The target is chloramphenicol acetyltransferase from Enterobacterales, possibly a single domain of it: MHDYAWLTVGEGAIIAAGSIVTKDVPDYAVVGGNPAKILKYRFSESDIGRILALNIYDRSEDELESVRTLLSSNDLDALEFALRASANP

The starting minibinder is: LHHSKRFTIADKDPETGELNEYDFDPSSDRDYIVIDNNKVYIFGEDGRILIVEVPLNISNKEVDSVIDSFKGYVVIGLVKFDGRKLIIFRRQ

Folding the sequences together gives this model.
């Protein structure tokens, strides 16, 4: 028995079930293997920055419902436009 | 993208080759059972993936006890997500 390290898993991360997580998993990273390594990111570094800036998870349920189709499409230009028009800056 | 913060365990079915995705979403009303004051979230057929939410102040001895209580499982990781501590298990 030793001290256990607790590893931070970011939003939108995907962890392969066959892996062993030994380091933090960044937002929107896909990891796999033993030890788990970053295989890829779900979006470009620029797009991840844009997604995080939208603060999607701080918005009301009504606001999120209004853009539900855009969320599933991953169209960041459309999503930024729709959420900026409906958000209180 | 999703309307709620989550992470996903992706599990390839060795018999069919199909990819199963299990989302941990703390905002959902997903069912869980309670074992020794820990919430146990059960995913997939026959509990292929378990996610066990433990207290933030859990000790190393208590972690050992939790791990030992789930025979036939491998620990994928000990993780923090959305202010919670989770022990993630995969059935061997």
């Amino acid at each position: 028995m030793h001290d256990y390290a607790w590893l931070t898993v970011g939003e939108g991360a995907i962890i392969a079930a066959g892996s062993i997580v030994t380091k933090d998993v960044p937002d929107y990273a896909v990891v796999g293997g033993n030890p788990a390594k970053i295989l890829k990111y779900r979006f470009s570094e620029s797009d991840i920055g844009r997604i995080l800036a939208l603060n999607i998870y701080d918005r009301s349920e009504d606001e999120l419902e209004s853009v539900r189709t855009l969320l599933s499409s991953n169209d960041l230009d459309a999503l930024e436009f729709a959420l900026r028009a409906s958000a209180n800056p | 993208l999703h309307h709620s913060k989550r992470f996903t365990i992706a599990d390839k079915d060795p018999e069919t080759g199909e990819l199963n995705e299990y989302d941990f979403d703390p905002s959902s009303d997903r069912d869980y059972i309670v074992i020794d004051n820990n919430k146990v979230y059960i995913f997939g057929e026959d509990g292929r993936i378990l996610i066990v939410e433990v207290p933030l102040n859990i000790s190393n001895k208590e972690v050992d006890s939790v791990i030992d209580s789930f025979k036939g499982y491998v620990v994928i990781g000990l993780v923090k997500f959305d202010g919670r501590k989770l022990i993630i298990f995969r059935r061997q």

All structures here are computed, and so is every verdict on whether a change helps, harms or maintains binding.

What does F7R/L78P do to the starting design? It gives a much poorer predicted binder. The binder's Phe7 lies against the target's Val9, Ala13 and Ile15, whereas arginine finds no lasting partner, plausibly because a charge suits that greasy patch badly. Pro78 keeps the leucine's contacts with the target's Tyr4, Trp6 and Leu7, although proline generally strains a strand. The binder shifts, and its Leu1 loses the target's Tyr28 and Leu71. Either substitution could be responsible.

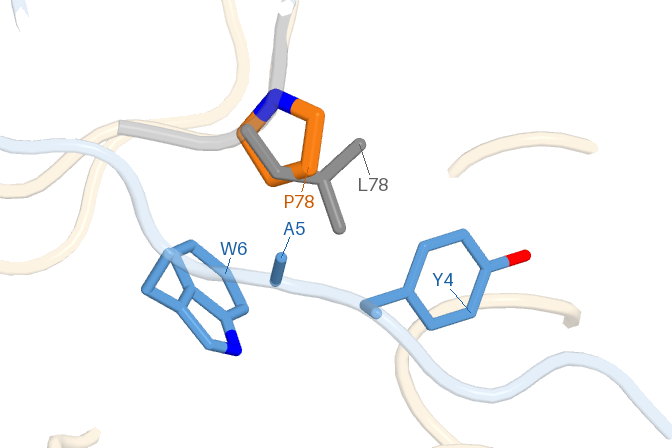
L78P beside the target's Tyr4, Ala5 and Trp6, with the old side chain in gray, the new one in orange and target residues in blue. Throughout, dashed lines are the polar contacts of just the one model drawn; the text counts only contacts that most of the models share.

How does K5R/V79T compare with the parent, the best design so far? Predicted binding is about the same. In a binder loop, Arg5 touches the target's Glu11 and Tyr57 as lysine does, and adds a salt bridge to Glu11. Thr79, similar in shape to valine, keeps the strand's contact with the target's Val9. The extra bridge brings no evident net gain, so the parent stays.

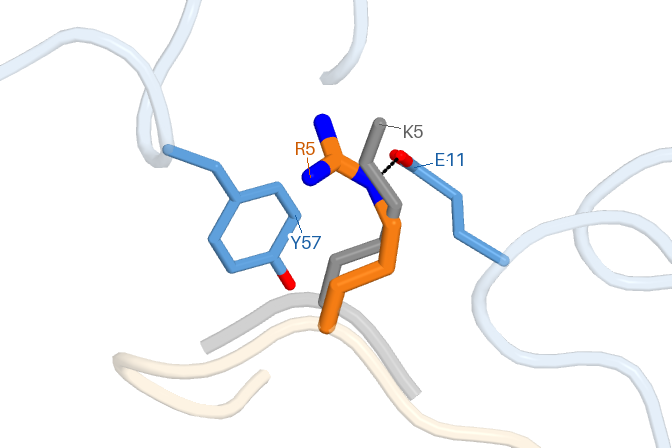
K5R with the target's Glu11 and Tyr57.

What about T8N/A10R, in the binder's first strand? This design is a far poorer predicted binder. In the parent, Thr8 and Ala10 form backbone hydrogen bonds along the target's Ala13, Ile15 and Ala17, and Thr8 rests against its Ile14. Neither replacement holds a stable contact, the binder moves, and its Leu1 loses much of its hydrophobic seat. Asparagine favors strands less than threonine, and arginine needs much more room than alanine, so either might upset the pairing.

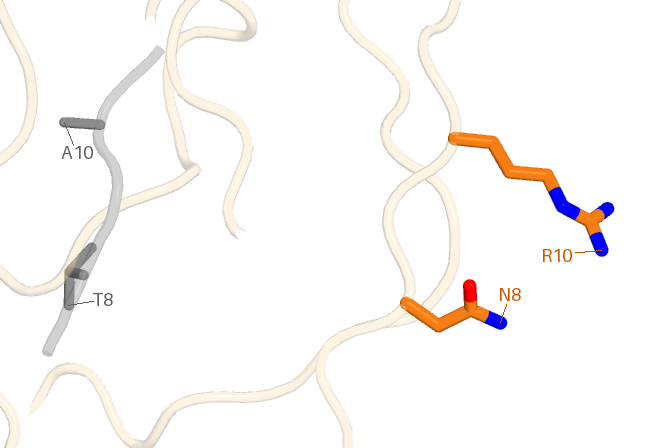
T8N and A10R, with the old binder overlaid on the new pose and no target residue near enough to draw.

What comes of S4R/K5R? The result is an equally good predicted binder, more or less, and the parent is kept. The binder's position 4 only grazes the target's Tyr57, whether serine or arginine. Arg5 stays against Tyr57 and forms salt bridges with the target's Glu11 and Asp58. Charge pairs on a surface compete with water, which may be why they again add so little.

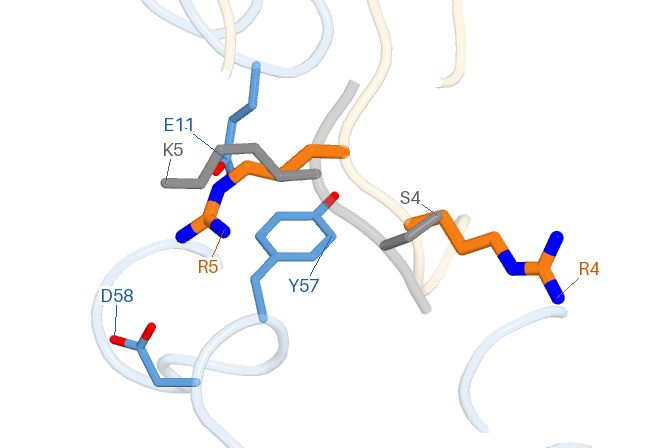
S4R and K5R near the target's Glu11, Tyr57 and Asp58.

How does V79M/K80S fare, in the binder's sixth strand? It is a comparable predicted binder, so the parent stands. Met79 reaches beyond the target's Val9 to Leu7 and Val21. Ser80 keeps the backbone hydrogen bonds to the target's Leu7 and Val9, but gives up the lysine's contact with Trp6. Gains and losses may cancel, and the long side chain at 80 is dispensable at least in this combination.

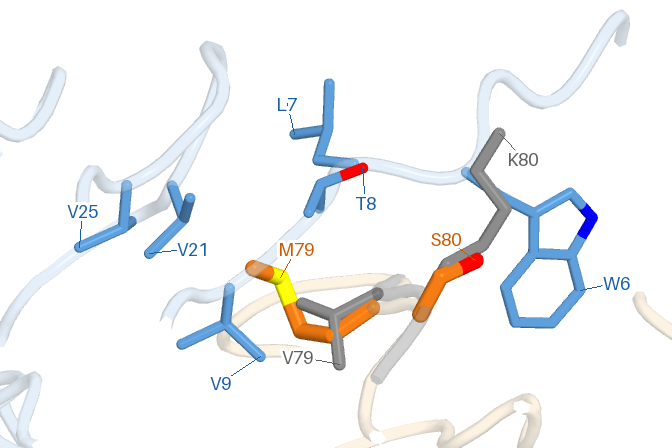
V79M and K80S with the target's Trp6, Leu7, Val9 and Val21.

And F7Y/F81M? Here the predicted binder is much poorer, and no reliable complex emerges. In the parent, both binder phenylalanines touch the target's Val9, with Phe7 also covering Ala13 and Ile15, and Phe81 meeting Gly10. Tyrosine may push a hydroxyl into a nonpolar space, while methionine removes a flat ring, but without a trustworthy structure these remain guesses.

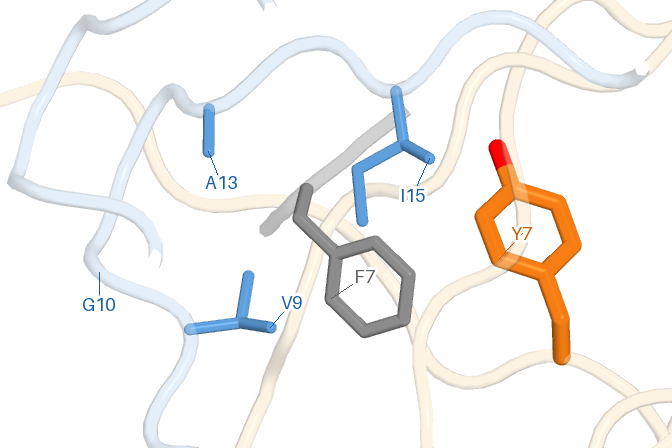
F7Y overlaid on the parent's pose, by the target's Val9, Gly10, Ala13 and Ile15.

What happens with V54T/F81Y? The design is a better predicted binder and becomes the parent. Tyr81 keeps the ring against the target's Val9 and trades the Gly10 contact for a hydrogen bond to Glu11. Tyrosine seems well suited to this border between nonpolar and acidic surface. The binder's Arg6 and Asp64 also gain hydrogen bonds, to the target's Glu11 and His2 respectively. Position 54, in a binder loop, only brushes the target's Trp6 before and after, so Tyr81 is the likelier cause, though it is not tested alone.

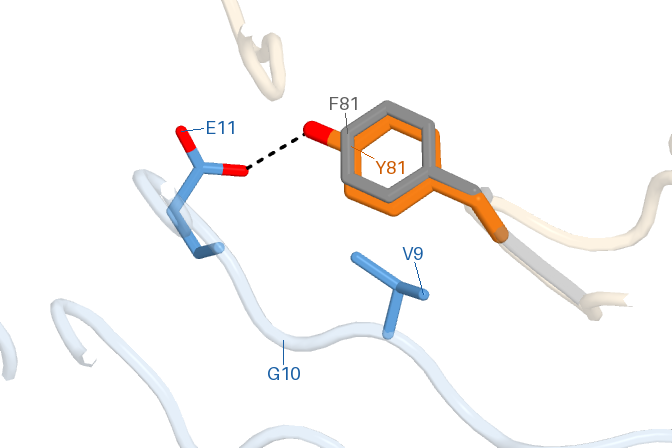
F81Y with the target's Val9, Gly10 and Glu11.

Where does K5E/L78T lead from this parent? To a far poorer predicted binder. Glu5 loses the lysine's contacts with the target's Glu11 and Tyr57, as might be expected of an acid placed near another acid. Thr78 keeps the target's Trp6 and Leu7 and adds a hydrogen bond to the Ala5 backbone, but no longer reaches Tyr4. The binder shifts and its Leu1 loses contacts. Repulsion and reduced hydrophobic cover could both contribute.

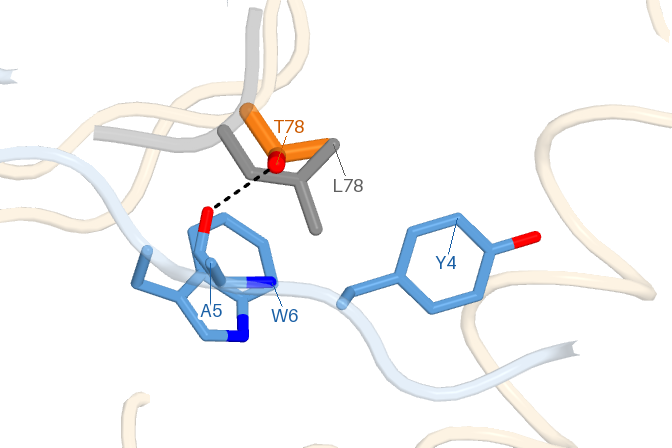
L78T beside the target's Tyr4, Ala5 and Trp6.

What is the effect of T8M/I76Q? Predicted binding is much poorer. Met8 preserves the threonine's contacts. Gln76, in the sixth strand, keeps those of isoleucine with the target's Ala17 and Val21, and adds hydrogen bonds to the backbone of Ala16, Gly18 and Ser19. Further away, the binder's Leu1 loses the target's Leu71, and its His3 loses a hydrogen bond to Arg68. The local contacts do not explain the drop. One possibility is that both strands benefit from beta-branched residues, which favor an extended backbone.

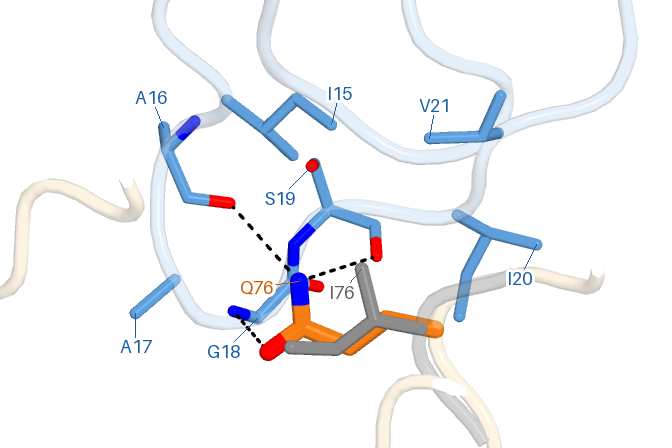
I76Q among the target's Ala16, Ala17, Gly18, Ser19 and Val21.

How does the binder respond to L1F/K61M? It becomes a much poorer predicted binder, with no dependable placement on the target. The parent's Leu1 nestles among the target's Phe43, Ile51 and Leu71, while its backbone hydrogen-bonds to Leu71 and Asn74. Lys61, on the binder's helix, has no persistent target contact. That makes a rigid ring crowding the leucine's pocket the more natural suspect, although an effect of Met61 cannot be excluded.

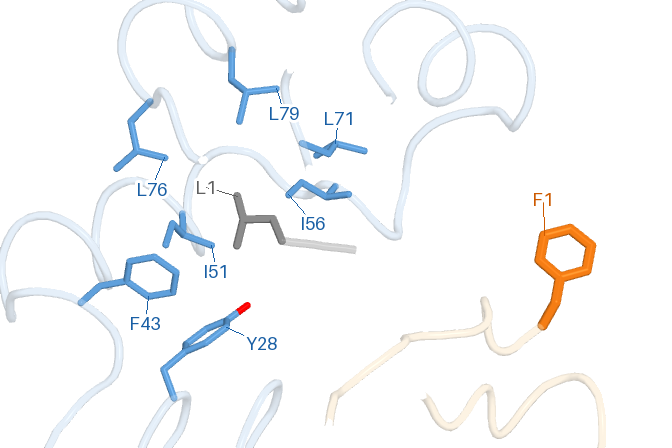
L1F overlaid on the parent's pose, among the target's Tyr28, Phe43, Ile51 and Leu71.

What does F7Q/N60R bring? A far poorer predicted binder, for which no convincing complex forms. Glutamine puts a polar amide where Phe7 covers the target's Val9, Ala13 and Ile15. On the binder's helix, Asn60 hydrogen-bonds to the target's Asp3 and to the backbone of its His2 and Tyr4. Arginine could in principle pair with Asp3, but may be too long to reproduce that close arrangement.

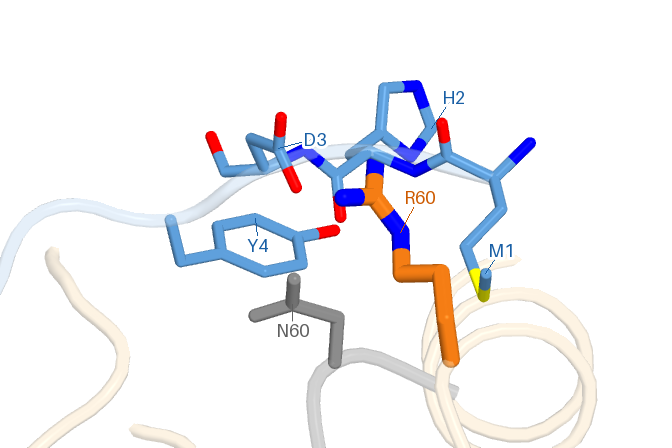
N60R overlaid on the parent's pose, next to the target's His2, Asp3 and Tyr4.

What if the pair is R6N/F7Q instead? This too is a much poorer predicted binder without a credible pose. The binder's Arg6 holds the target's Glu11 and Gly12 through backbone hydrogen bonds, which asparagine could in principle also make. Since both designs containing Gln7 fare badly, suspicion falls on the loss of the hydrophobic ring, though each carries another substitution.

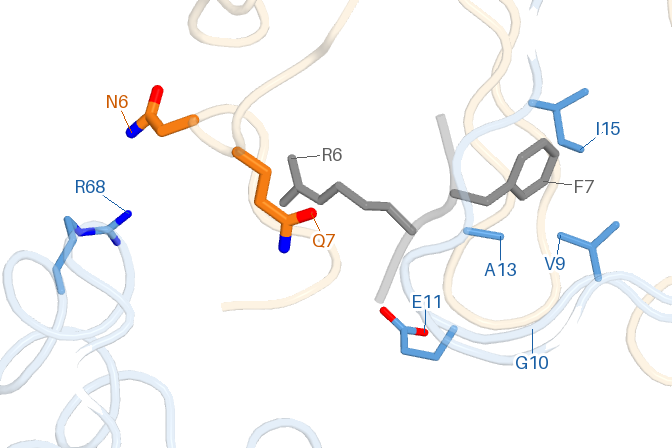
R6N and F7Q overlaid on the parent's pose, near the target's Val9, Glu11, Ala13 and Ile15.

How does K80A/R90G turn out? The predicted binder is far poorer, and its position on the target is unresolved. Alanine removes the chain that the binder's Lys80 lays against the target's Trp6. Glycine removes the seventh strand's Arg90, which touches the target's Ala17 and Gly18 and hydrogen-bonds to the Ala17 backbone. A short serine at 80 is tolerated alongside Met79, which points tentatively to position 90, where glycine may also loosen the strand.

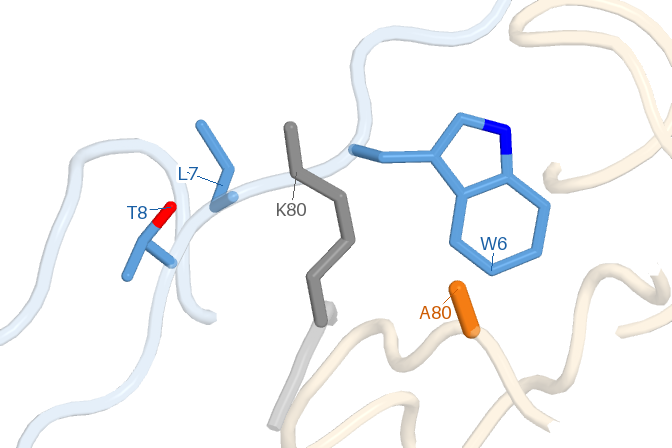
K80A overlaid on the parent's pose, beside the target's Trp6, Leu7 and Thr8.

What about F7I/K80L? It is a poorer predicted binder, though the drop is less severe. Ile7 still touches the target's Val9 but misses Ala13 and Ile15, while Leu80 keeps the lysine's Trp6 contact and backbone bonds. The binder's Leu1 also loses the target's Phe43, Leu71 and Asn74. These changes suggest that position 7 needs the right size and shape as well as hydrophobicity.

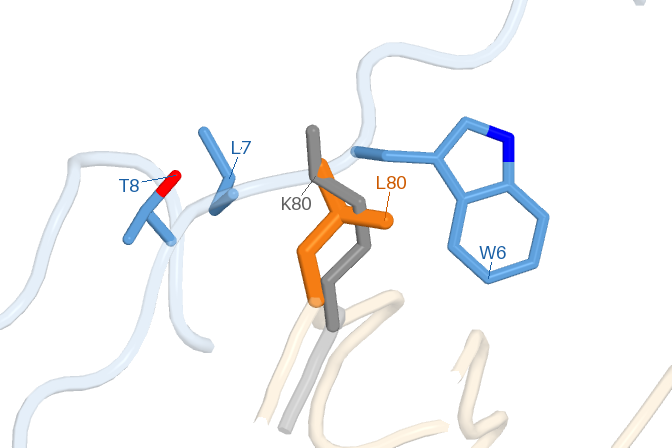
K80L with the target's Trp6, Leu7 and Thr8.

What do the aromatic substitutions K80Y/K85W do? They yield a much poorer predicted binder, and the complex cannot be modelled with confidence. Both binder lysines, on the sixth and seventh strands, lie against the target's Trp6. Rings might stack with it, but the binder's Ile58, Leu78 and Ile87 already surround that tryptophan, so there may be too little room for them.

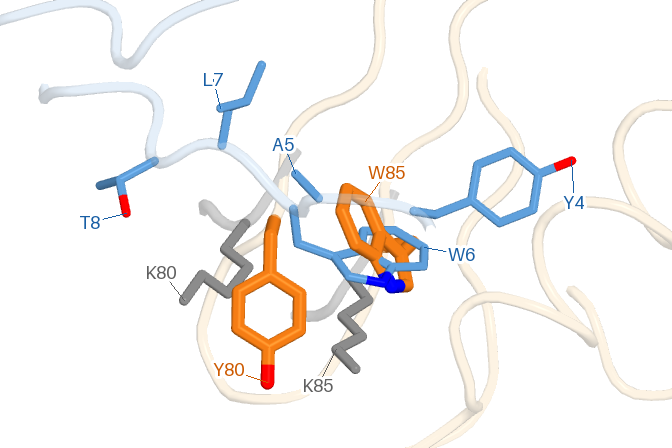
K80Y and K85W overlaid on the parent's pose, around the target's Trp6 and its neighbors.

How does D25V/L78M compare? This one is a better predicted binder and takes over as the parent. Met78 keeps the leucine's contacts with the target's Tyr4 and Trp6 and the backbone bond to Leu7. The binder's loop position 25 stays out of lasting contact. Elsewhere, its Tyr81 settles against the target's Glu11, while its Phe7 loses Ala13 and its Val63 loses Trp6. The contacts give no clear reason for the gain. Flexible methionine may fit the aromatic rings more comfortably, or Val25 may act through the binder's fold.

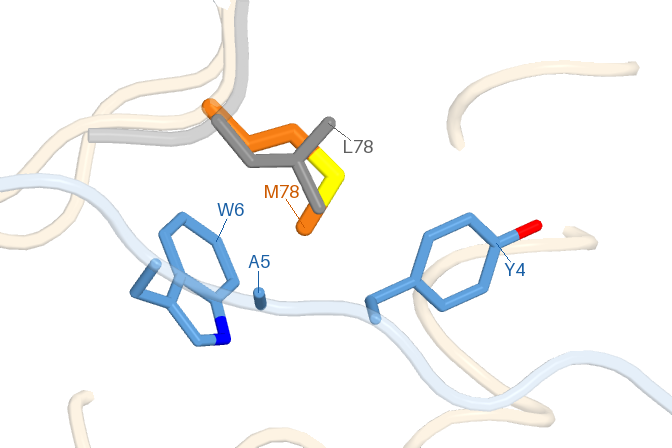
L78M against the target's Tyr4, Ala5 and Trp6.

What follows from H3N/Y81W on this parent? A poorer predicted binder. The binder's His3 rests on Leu64 and Arg68 in a target helix, and the smaller asparagine only skims that surface. Trp81 retains the target's Val9 but loses both the contact and the hydrogen bond with Glu11. That fits the idea that the tyrosine hydroxyl is useful, although the loss at position 3 may matter too.

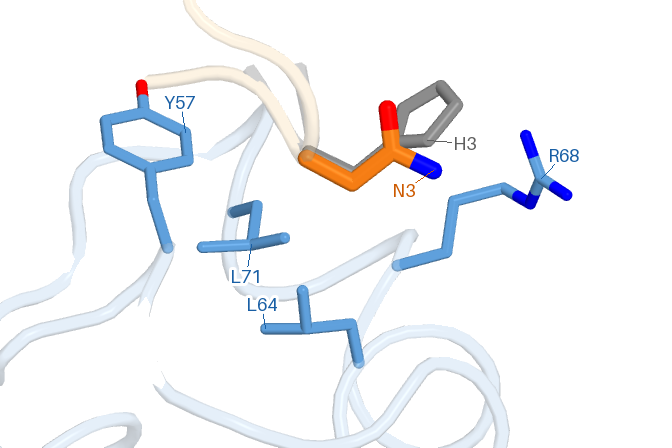
H3N near the target's Tyr57, Leu64, Arg68 and Leu71.

And how does V75L/K85I behave? As a far poorer predicted binder, lacking any well-defined complex. The binder's Val75 makes only glancing contact with the target's Ile20, so leucine might act by disturbing the sixth strand. Isoleucine replaces the long, charged Lys85 beside the target's Trp6. Both designs that alter Lys85 do badly, hinting that its flexibility or charge suits the ring, but neither isolates it.

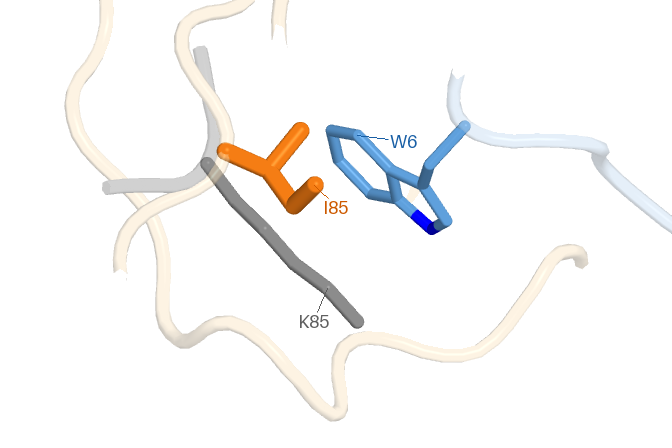
K85I overlaid on the parent's pose, next to the target's Trp6.

What is the result of I9M/I58P? The design is a much poorer predicted binder, with no trustworthy pose. In the parent, the binder's Ile9 touches the target's Ile15 and Ala17 from the middle of the paired first strand, and Ile58 reaches the target's Trp6 from a loop. Methionine gives up beta-branching and proline constrains the loop, so either could spoil the fit.

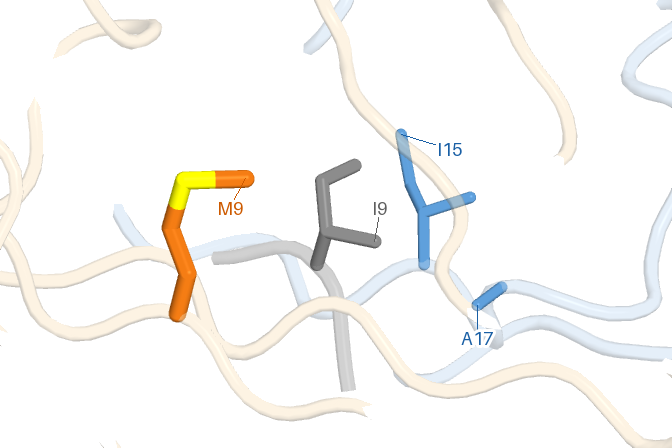
I9M overlaid on the parent's pose, with the target's Ile15 and Ala17.

The best design overall carries V54T/F81Y and D25V/L78M. It is a better predicted binder than the start, with a confidently modelled interface: LHHSKRFTIADKDPETGELNEYDFVPSSDRDYIVIDNNKVYIFGEDGRILIVETPLNISNKEVDSVIDSFKGYVVIGMVKYDGRKLIIFRRQ

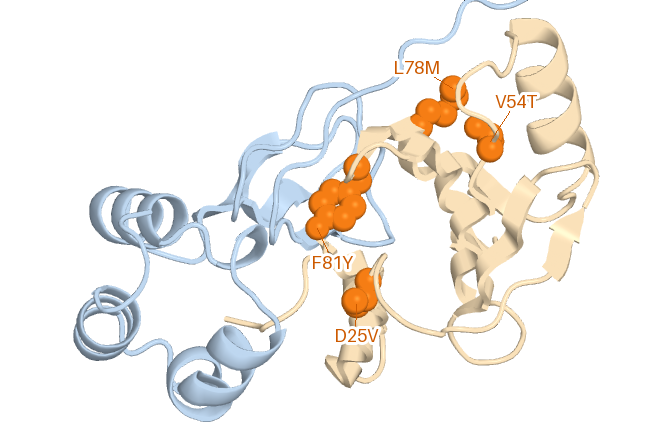
The whole final complex, with the target in pale blue, the binder in pale orange and side chains that differ from the start as orange spheres.

For this target, the predictions favor backbone pairing supported by closely fitted hydrophobic side chains. Binder positions 8 and 10 bond along the target's Ala13 to Ala17, while 76, 78 and 80 bond to its Val21, Leu7 and Val9. The favored choices are beta-branched residues at 8, 9 and 76 and a small one at 10. Leucine at binder position 1 fills the pocket by the target's Phe43, Ile51 and Leu71, and phenylalanine at 7 covers its Val9. The target's Tyr4 and Trp6 appear to suit slim side chains such as the binder's Met78, Ile58, Lys80 and Lys85.

At the edges, the predictions favor the binder's Tyr81 and a positive residue at 5 near the target's Glu11, along with its His3, Asn60 and Arg90. Positions 4 and 79 look more forgiving. Because substitutions come in pairs, the cautions are provisional: avoid polar residues at 7, an acid at 5, bulky rings at 1, 80 and 85, and proline or glycine at contact positions. Extra salt bridges and hydrogen bonds do not by themselves promise better predicted binding.